The target is a carrier domain-containing protein from Halieaceae.

Target sequence: MDIQSDVIAILQSTLGIPAGSIAAHPDTRILGAIPEMDSMSVVGILASLEEQYGITVDDDEIDADVFATVGSLTAFVAAKLD

Starting minibinder sequence: LERYALAFKIILEGLGPEIGVKALIKALKLSDLSPEEKEELFERGMEEHLPEYLPPEEFEKVYKEAKKEAKKIIEEAKKKEENN

Predicted complex (target, then binder):
């Protein structure tokens, strides 16, 4: 199971951008760097993560730092699965 | 509705109040929410979260201008429901 790859796939799918658009690197920036990111995208990304992994994300668990990079979002998902 | 409010908070925290307010208005315009839900989303986003990121004087100016735009969007949504 490769959480980083899953996160990238969900990002690309939700934002409607091609595979390979997001570099597979923990330091790859998301919020502020990807112009397709907006409030509706954030909703879709969270819903997809919850469905993919069967987790529940509470409002107080998540903030802008979680969405800062591929690495931070991957780490958040990994922590929920632990 | 709750997830849209969280999304607004995230954009506001990460990108600031100017971009956050634009994202809120875009969500009102593009979402499938009912006119009543759009009103609630606007009020929650602007009243619960935005004051943390703007001085009170700036908040009031931003709120008044954003409310005018939101009212237009919501009124258009109500007319579409009535006329279609």
């Amino acid at each position: 199971m490769d959480i980083q790859s899953d996160v990238i796939a969900i990002l690309q799918s939700t934002l409607g951008i091609p595979a390979g658009s997001i570099a597979a690197h923990p330091d790859t920036r998301i919020l502020g760097a990807i112009p397709e990111m907006d409030s509706m995208s954030v909703v879709g990304i969270l819903a997809s993560l919850e469905e993919q992994y069967g987790i529940t994300v509470d409002d107080d668990e998540i903030d802008a730092d979680v969405f800062a990079t591929v690495g931070s979002l991957t780490a958040f998902v990994a922590a929920k699965l632990d | 509705l709750e997830r849209y409010a969280l999304a607004f908070k995230i954009i506001l925290e990460g990108l600031g109040p100017e971009i956050g307010v634009k994202a809120l208005i875009k969500a009102l315009k593009l979402s499938d929410l009912s006119p009543e839900e759009k009103e609630e989303l606007f009020e929650r986003g602007m009243e619960e979260h935005l004051p943390e990121y703007l001085p009170p004087e700036e908040f009031e100016k931003v709120y008044k201008e954003a409310k005018k735009e939101a009212k237009k969007i919501i009124e258009e949504a109500k007319k579409k429901e009535e006329n279609n």

All structures and effects described here come from computation, and none has been measured experimentally.

The first step, R3F+F8H+I11L+E13Y in the binder's helix 1, ranks worse than the starting design. The original Arg3 lies against target Val43 and Leu46, forms a salt bridge with Glu50 and hydrogen-bonds to the Val57 backbone. Phenylalanine can make neither polar interaction, which may explain the loss, although the substitutions also affect contacts with target Asp38 and Ala64. The variant cannot be placed reliably, so its contacts are unknown.

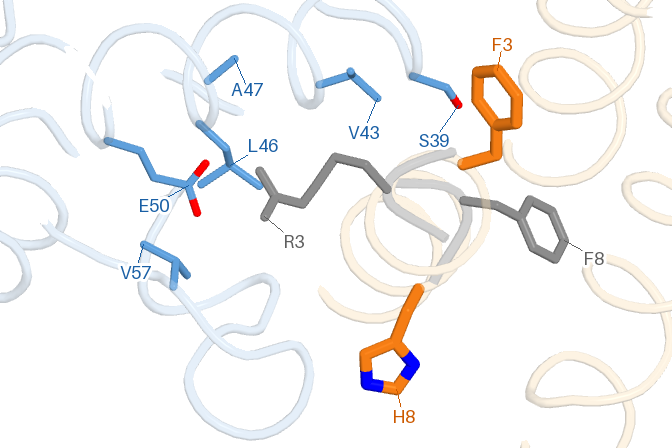
R3F and F8H are overlaid on the earlier pose near target Ser39, Val43 and Glu50, with old side chains gray, new ones orange and target residues blue. The close-ups each come from a single predicted structure, whose polar contacts are dashed; the description keeps to bonds found in a majority of the models.

With R3F+K9L+G14V+L30W, computed binding goes down. Arg3 is again removed, while larger side chains replace Gly14, which grazes target Leu31 and Ala64, and Leu30, which meets target Met40 from helix 2. Lost polar bonds and crowding are both plausible causes, but there is no dependable pose to distinguish them.

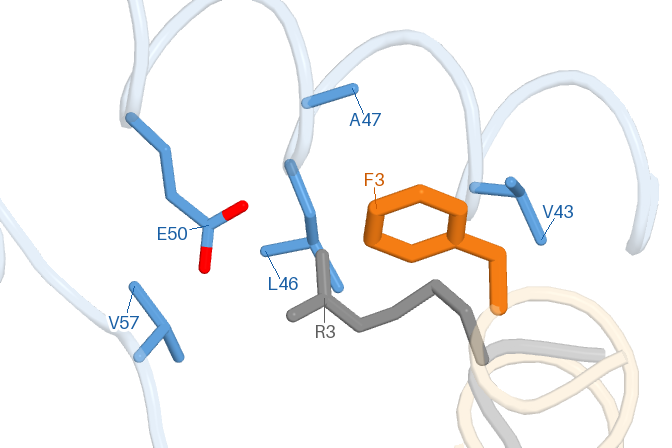
R3F is superimposed on the earlier pose beside target Val43, Leu46 and Glu50.

R3L+L6S+F8Y+G14I is expected to hurt, leaving the starting design as the current lead. Binder Leu6 normally rests on target Asp59 and Ile62, and serine offers much less nonpolar surface. Leucine at position 3, meanwhile, cannot pair with target Glu50. Either loss could matter, though the variant's binding mode is uncertain.

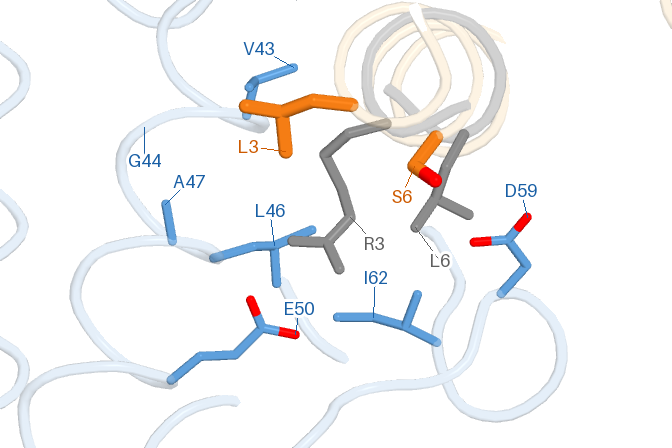
R3L and L6S are laid onto the earlier pose near target Leu46, Glu50, Asp59 and Ile62.

Y4F+L30F leaves computed binding about the same and is not kept. Binder Phe4 covers target Met40 and Val43 as tyrosine does, and Phe30 takes over leucine's contact with Met40. The tyrosine hydroxyl therefore seems dispensable on this nonpolar patch, and a ring at position 30 brings no evident gain.

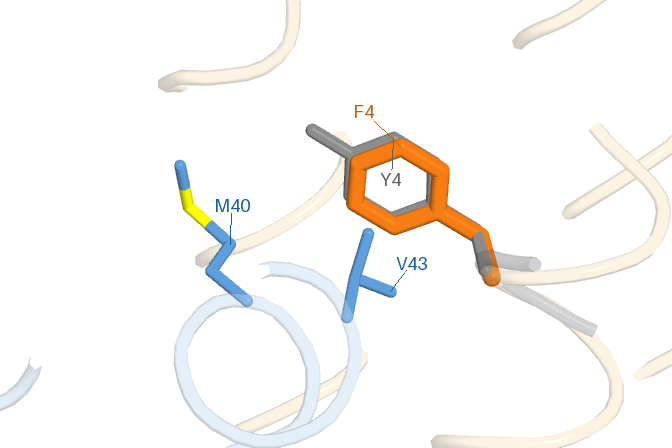
Y4F is shown with target Met40 and Val43.

A23D, in helix 2, is predicted to stabilize the complex and gives the new lead. Whereas Ala23 hardly reaches target Ser39, Asp23 sits against it and hydrogen-bonds to both its side chain and its backbone. A carboxylate is well suited to accepting such bonds, which apparently outweigh the nearby negative charge of target Asp38. Because the substitution is made alone, the gain can be assigned to it.

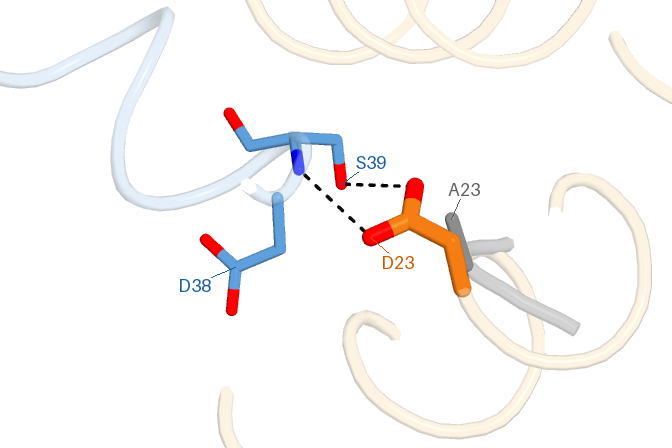
A23D is shown beside target Asp38 and Ser39.

The variant R3N+Y4F+A7M+L30V is less likely to bind, by the model, than the current lead. Asn3 still touches target Val43 but gives up Leu46, the Glu50 salt bridge and the Val57 hydrogen bond. Met7 extends alanine's contacts with target Ser39 and Val42 to Val43 and Leu46, while Phe4 and Val30 meet target Met40. The added packing may fail to repay the loss of arginine, or methionine may itself fit poorly.

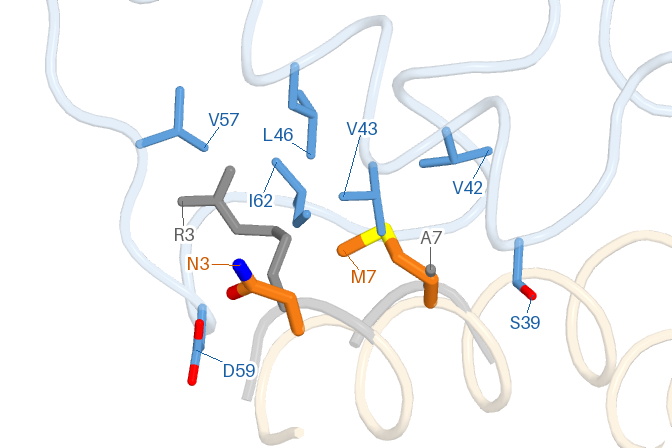
A7M and R3N appear among target Ser39, Val42, Val43, Leu46 and Val57.

Computed binding falls sharply with I10Y+K26R. In the current lead, Ile10 nestles among target Val42, Ile62, Asp63, Ala64 and Phe67, and Lys26 pairs with target Asp38. Arginine preserves the positive charge, so suspicion falls on the larger, hydroxyl-bearing tyrosine in a mostly nonpolar site. Neither substitution is tested alone, however, and no reliable pose emerges.

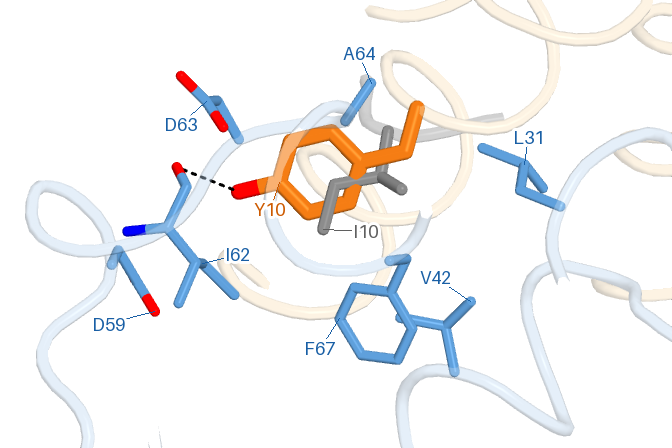
I10Y is shown with target Val42, Ile62, Ala64 and Phe67.

R3E+L30F ranks about level with the current lead, which stays in place. Of arginine's target partners, Glu3 retains only Val43, while Phe30 maintains the contact with target Met40. The contacts do not explain why reversing the charge costs so little, and the result cautions against blaming the earlier losses on Arg3 alone.

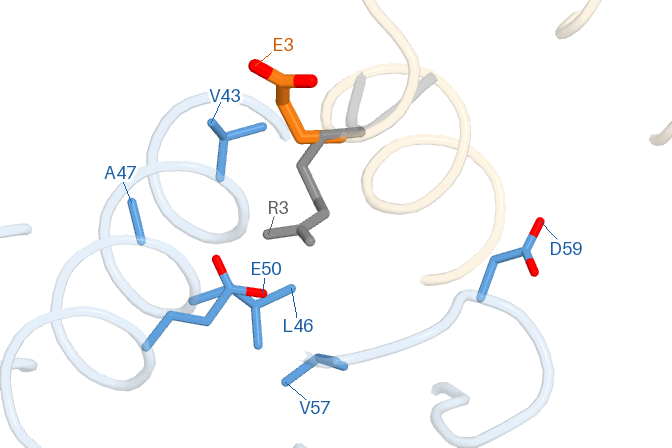
R3E is shown near target Val43, Glu50 and Asp59.

L1P+E2S+G14A+A70V is expected to help, and all four substitutions are carried forward. Ser2 removes a negative charge close to target Asp59, and the methyl group of Ala14 settles against target Leu31, which glycine only skims. Binder Ala27 also gains contact with target Met40. Positions 1 and 70 make no lasting target contact before or after, so reduced repulsion and closer packing are the likeliest contributors.

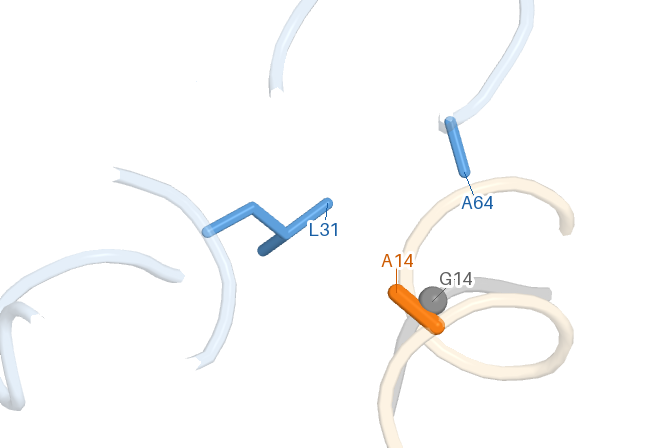
G14A is shown next to target Leu31 and Ala64.

R3E+Y4L+E13L+A27P ranks far worse. Arg3 in the current lead pairs with both Glu50 and Asp59 of the target, so glutamate there would face two like charges. Proline at position 27, which adjoins target Met40, could also distort helix 2 because it lacks a backbone hydrogen-bond donor. Without a trustworthy pose, both explanations remain inferences.

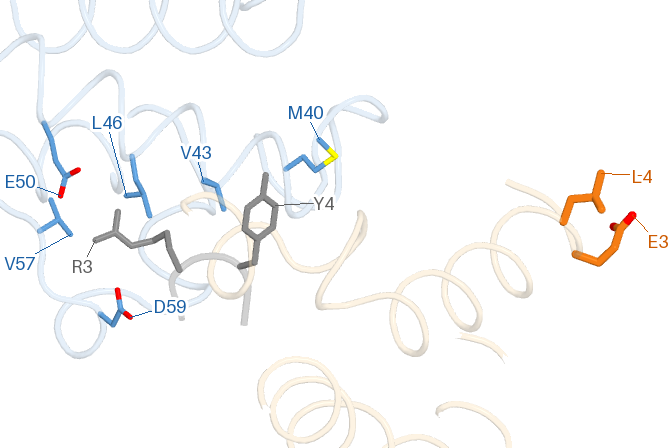
R3E and Y4L are overlaid on the earlier pose near target Met40, Val43, Glu50 and Asp59.

L6N+A7N+F8H+A14W is predicted to destabilize the complex severely. Polar asparagines replace Leu6 and Ala7, which cover target Ile62 and Val42, respectively, and tryptophan replaces the small alanine against target Leu31. The model finds no convincing arrangement, perhaps because this face of helix 1 loses nonpolar contact and gains bulk at once.

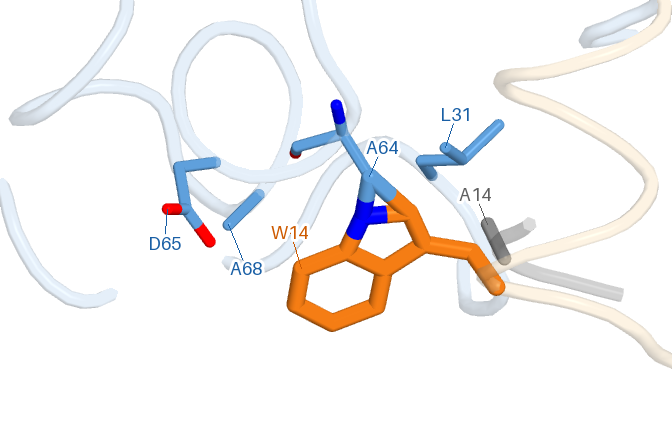
A14W is shown with target Leu31, Ala64, Asp65 and Ala68.

With Y4L+P51K, computed binding goes up, and the variant becomes the current lead. Leu4 keeps tyrosine's contacts with target Met40 and Val43 and adds Ser39, although binder Leu30 slips away from Met40. Position 51, in helix 3, has no persistent target contact with either residue. Leucine may fit the patch better here, but an indirect effect of Lys51 through helix structure or charge is also possible.

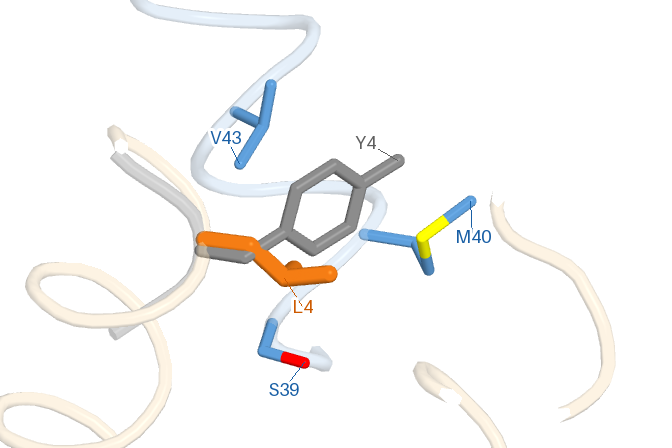
Y4L is shown against target Ser39, Met40 and Val43.

P1A+F8W+D23L+K26L makes the design much less likely to bind, by the model. Leucines can reproduce neither the hydrogen bonds from Asp23 to target Ser39 nor the salt bridge from Lys26 to target Asp38, and Trp8 adds bulk near the same serine. The pose is unresolved, but the result suggests that this polar spot needs polar partners.

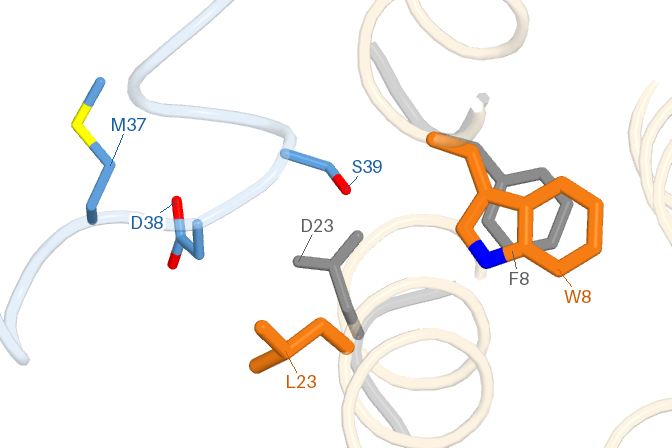
D23L and F8W appear beside target Met37, Asp38 and Ser39.

A large drop in computed binding follows A7K+A14R+L15K+A27L. Long, charged side chains replace Ala7, against target Ser39 and Val42, and Ala14 and Leu15, near target Leu31. Leu27 also enlarges a residue already touching target Met40. Crowding and the cost of burying charge are reasonable explanations, though the variant cannot be positioned with confidence.

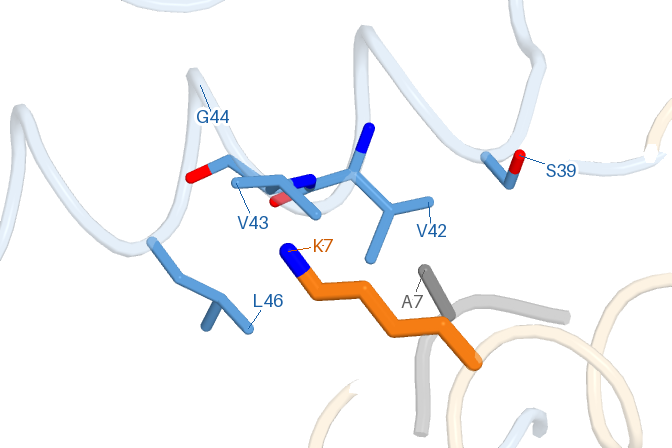
A7K is superimposed on the earlier pose among target Ser39, Val42, Val43 and Leu46.

L4Y+A5L+L30N+S31T ranks better and is adopted as the current lead. Asn30 and the adjacent loop residue Thr31 both lie against target Met40, which their predecessors only brush. The restored Tyr4 holds target Met40 and Val43 but loses Ser39, and Leu5, like alanine, makes no sustained target contact. Fuller enclosure of the methionine may account for the gain, although no substitution is isolated.

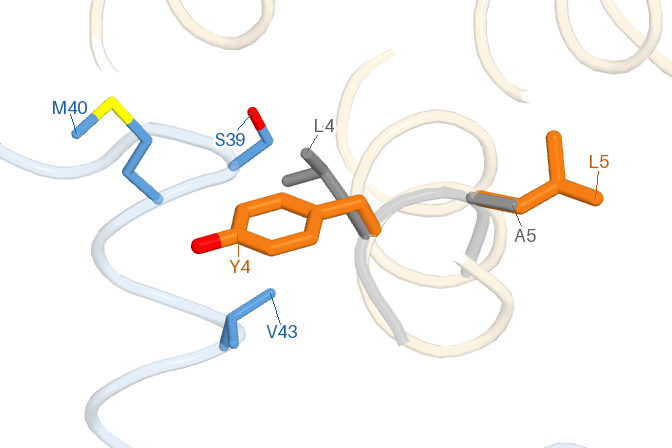
L4Y and A5L are shown with target Ser39, Met40 and Val43.

K22I is predicted to be roughly neutral and is not retained. Neither lysine nor isoleucine at this helix 2 position engages the target steadily, which is consistent with the lack of effect.

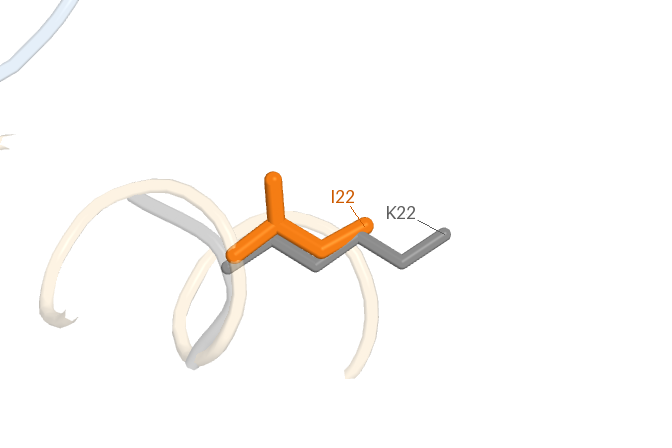
K22I is shown with no target residue near enough to draw.

A14G+D23A+E52P+V70A is expected to hurt greatly. Ala23 forfeits both hydrogen bonds to target Ser39, Gly14 loses its packing against target Leu31, and Arg3 parts from target Leu46. New contacts from Ile11 to target Val42 and from Leu15 to target Leu31 and Gly32 evidently do not compensate. The decline agrees with the earlier benefit of Asp23, though Pro52 in helix 3 and Ala70 in helix 4 may also affect the fold.

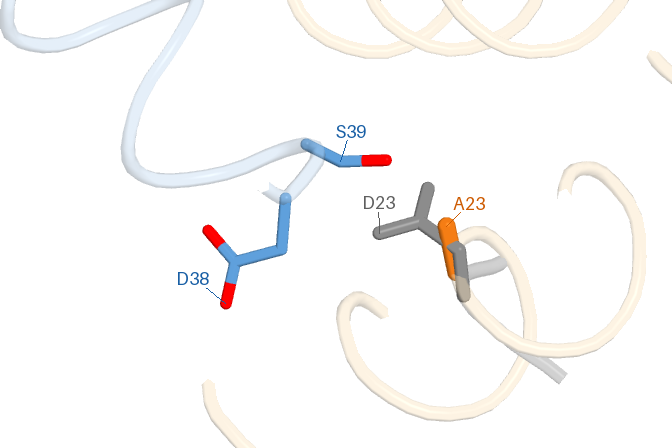
D23A is shown beside target Asp38 and Ser39.

The best design overall is thus the one produced by L4Y+A5L+L30N+S31T. It differs from the start by L1P+E2S+A5L+G14A+A23D+L30N+S31T+P51K+A70V, ranks far better and has a confidently predicted interface.

Final sequence: PSRYLLAFKIILEALGPEIGVKDLIKALKNTDLSPEEKEELFERGMEEHLKEYLPPEEFEKVYKEAKKEVKKIIEEAKKKEENN

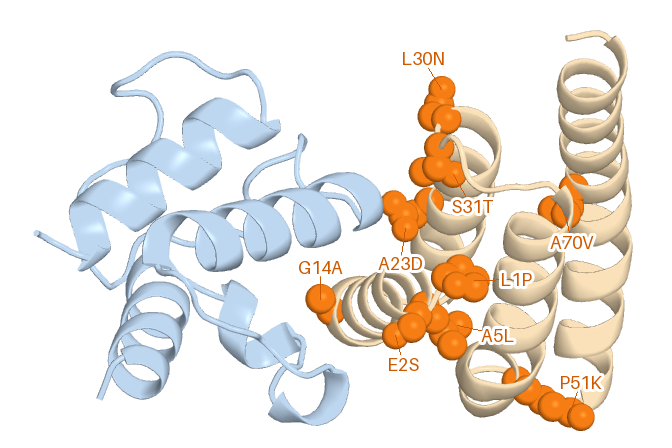
The final complex is shown with the target pale blue, the binder pale orange and side chains that differ from the start as orange spheres.

The predictions favor a binder whose helix 1 presents a closely fitting, largely nonpolar face. This means tyrosine or leucine at position 4 against target Met40 and Val43, Leu6 and Ile10 around target Ile62, and small alanines at positions 7 and 14 against target Val42 and Leu31. Arg3 complements target Glu50 and Asp59, though it is replaceable in one background, and an uncharged position 2 appears preferable. From helix 2, the best-supported feature is Asp23 hydrogen-bonding to target Ser39, accompanied by Lys26 at target Asp38 and by Asn30 and the neighboring Thr31 around target Met40. The designs that fare worst in the model introduce bulky or charged residues at positions 7, 10 or 14, strip the polar groups from positions 23 and 26, or place proline within a helix, although each of these warnings rests on substitutions made in combination.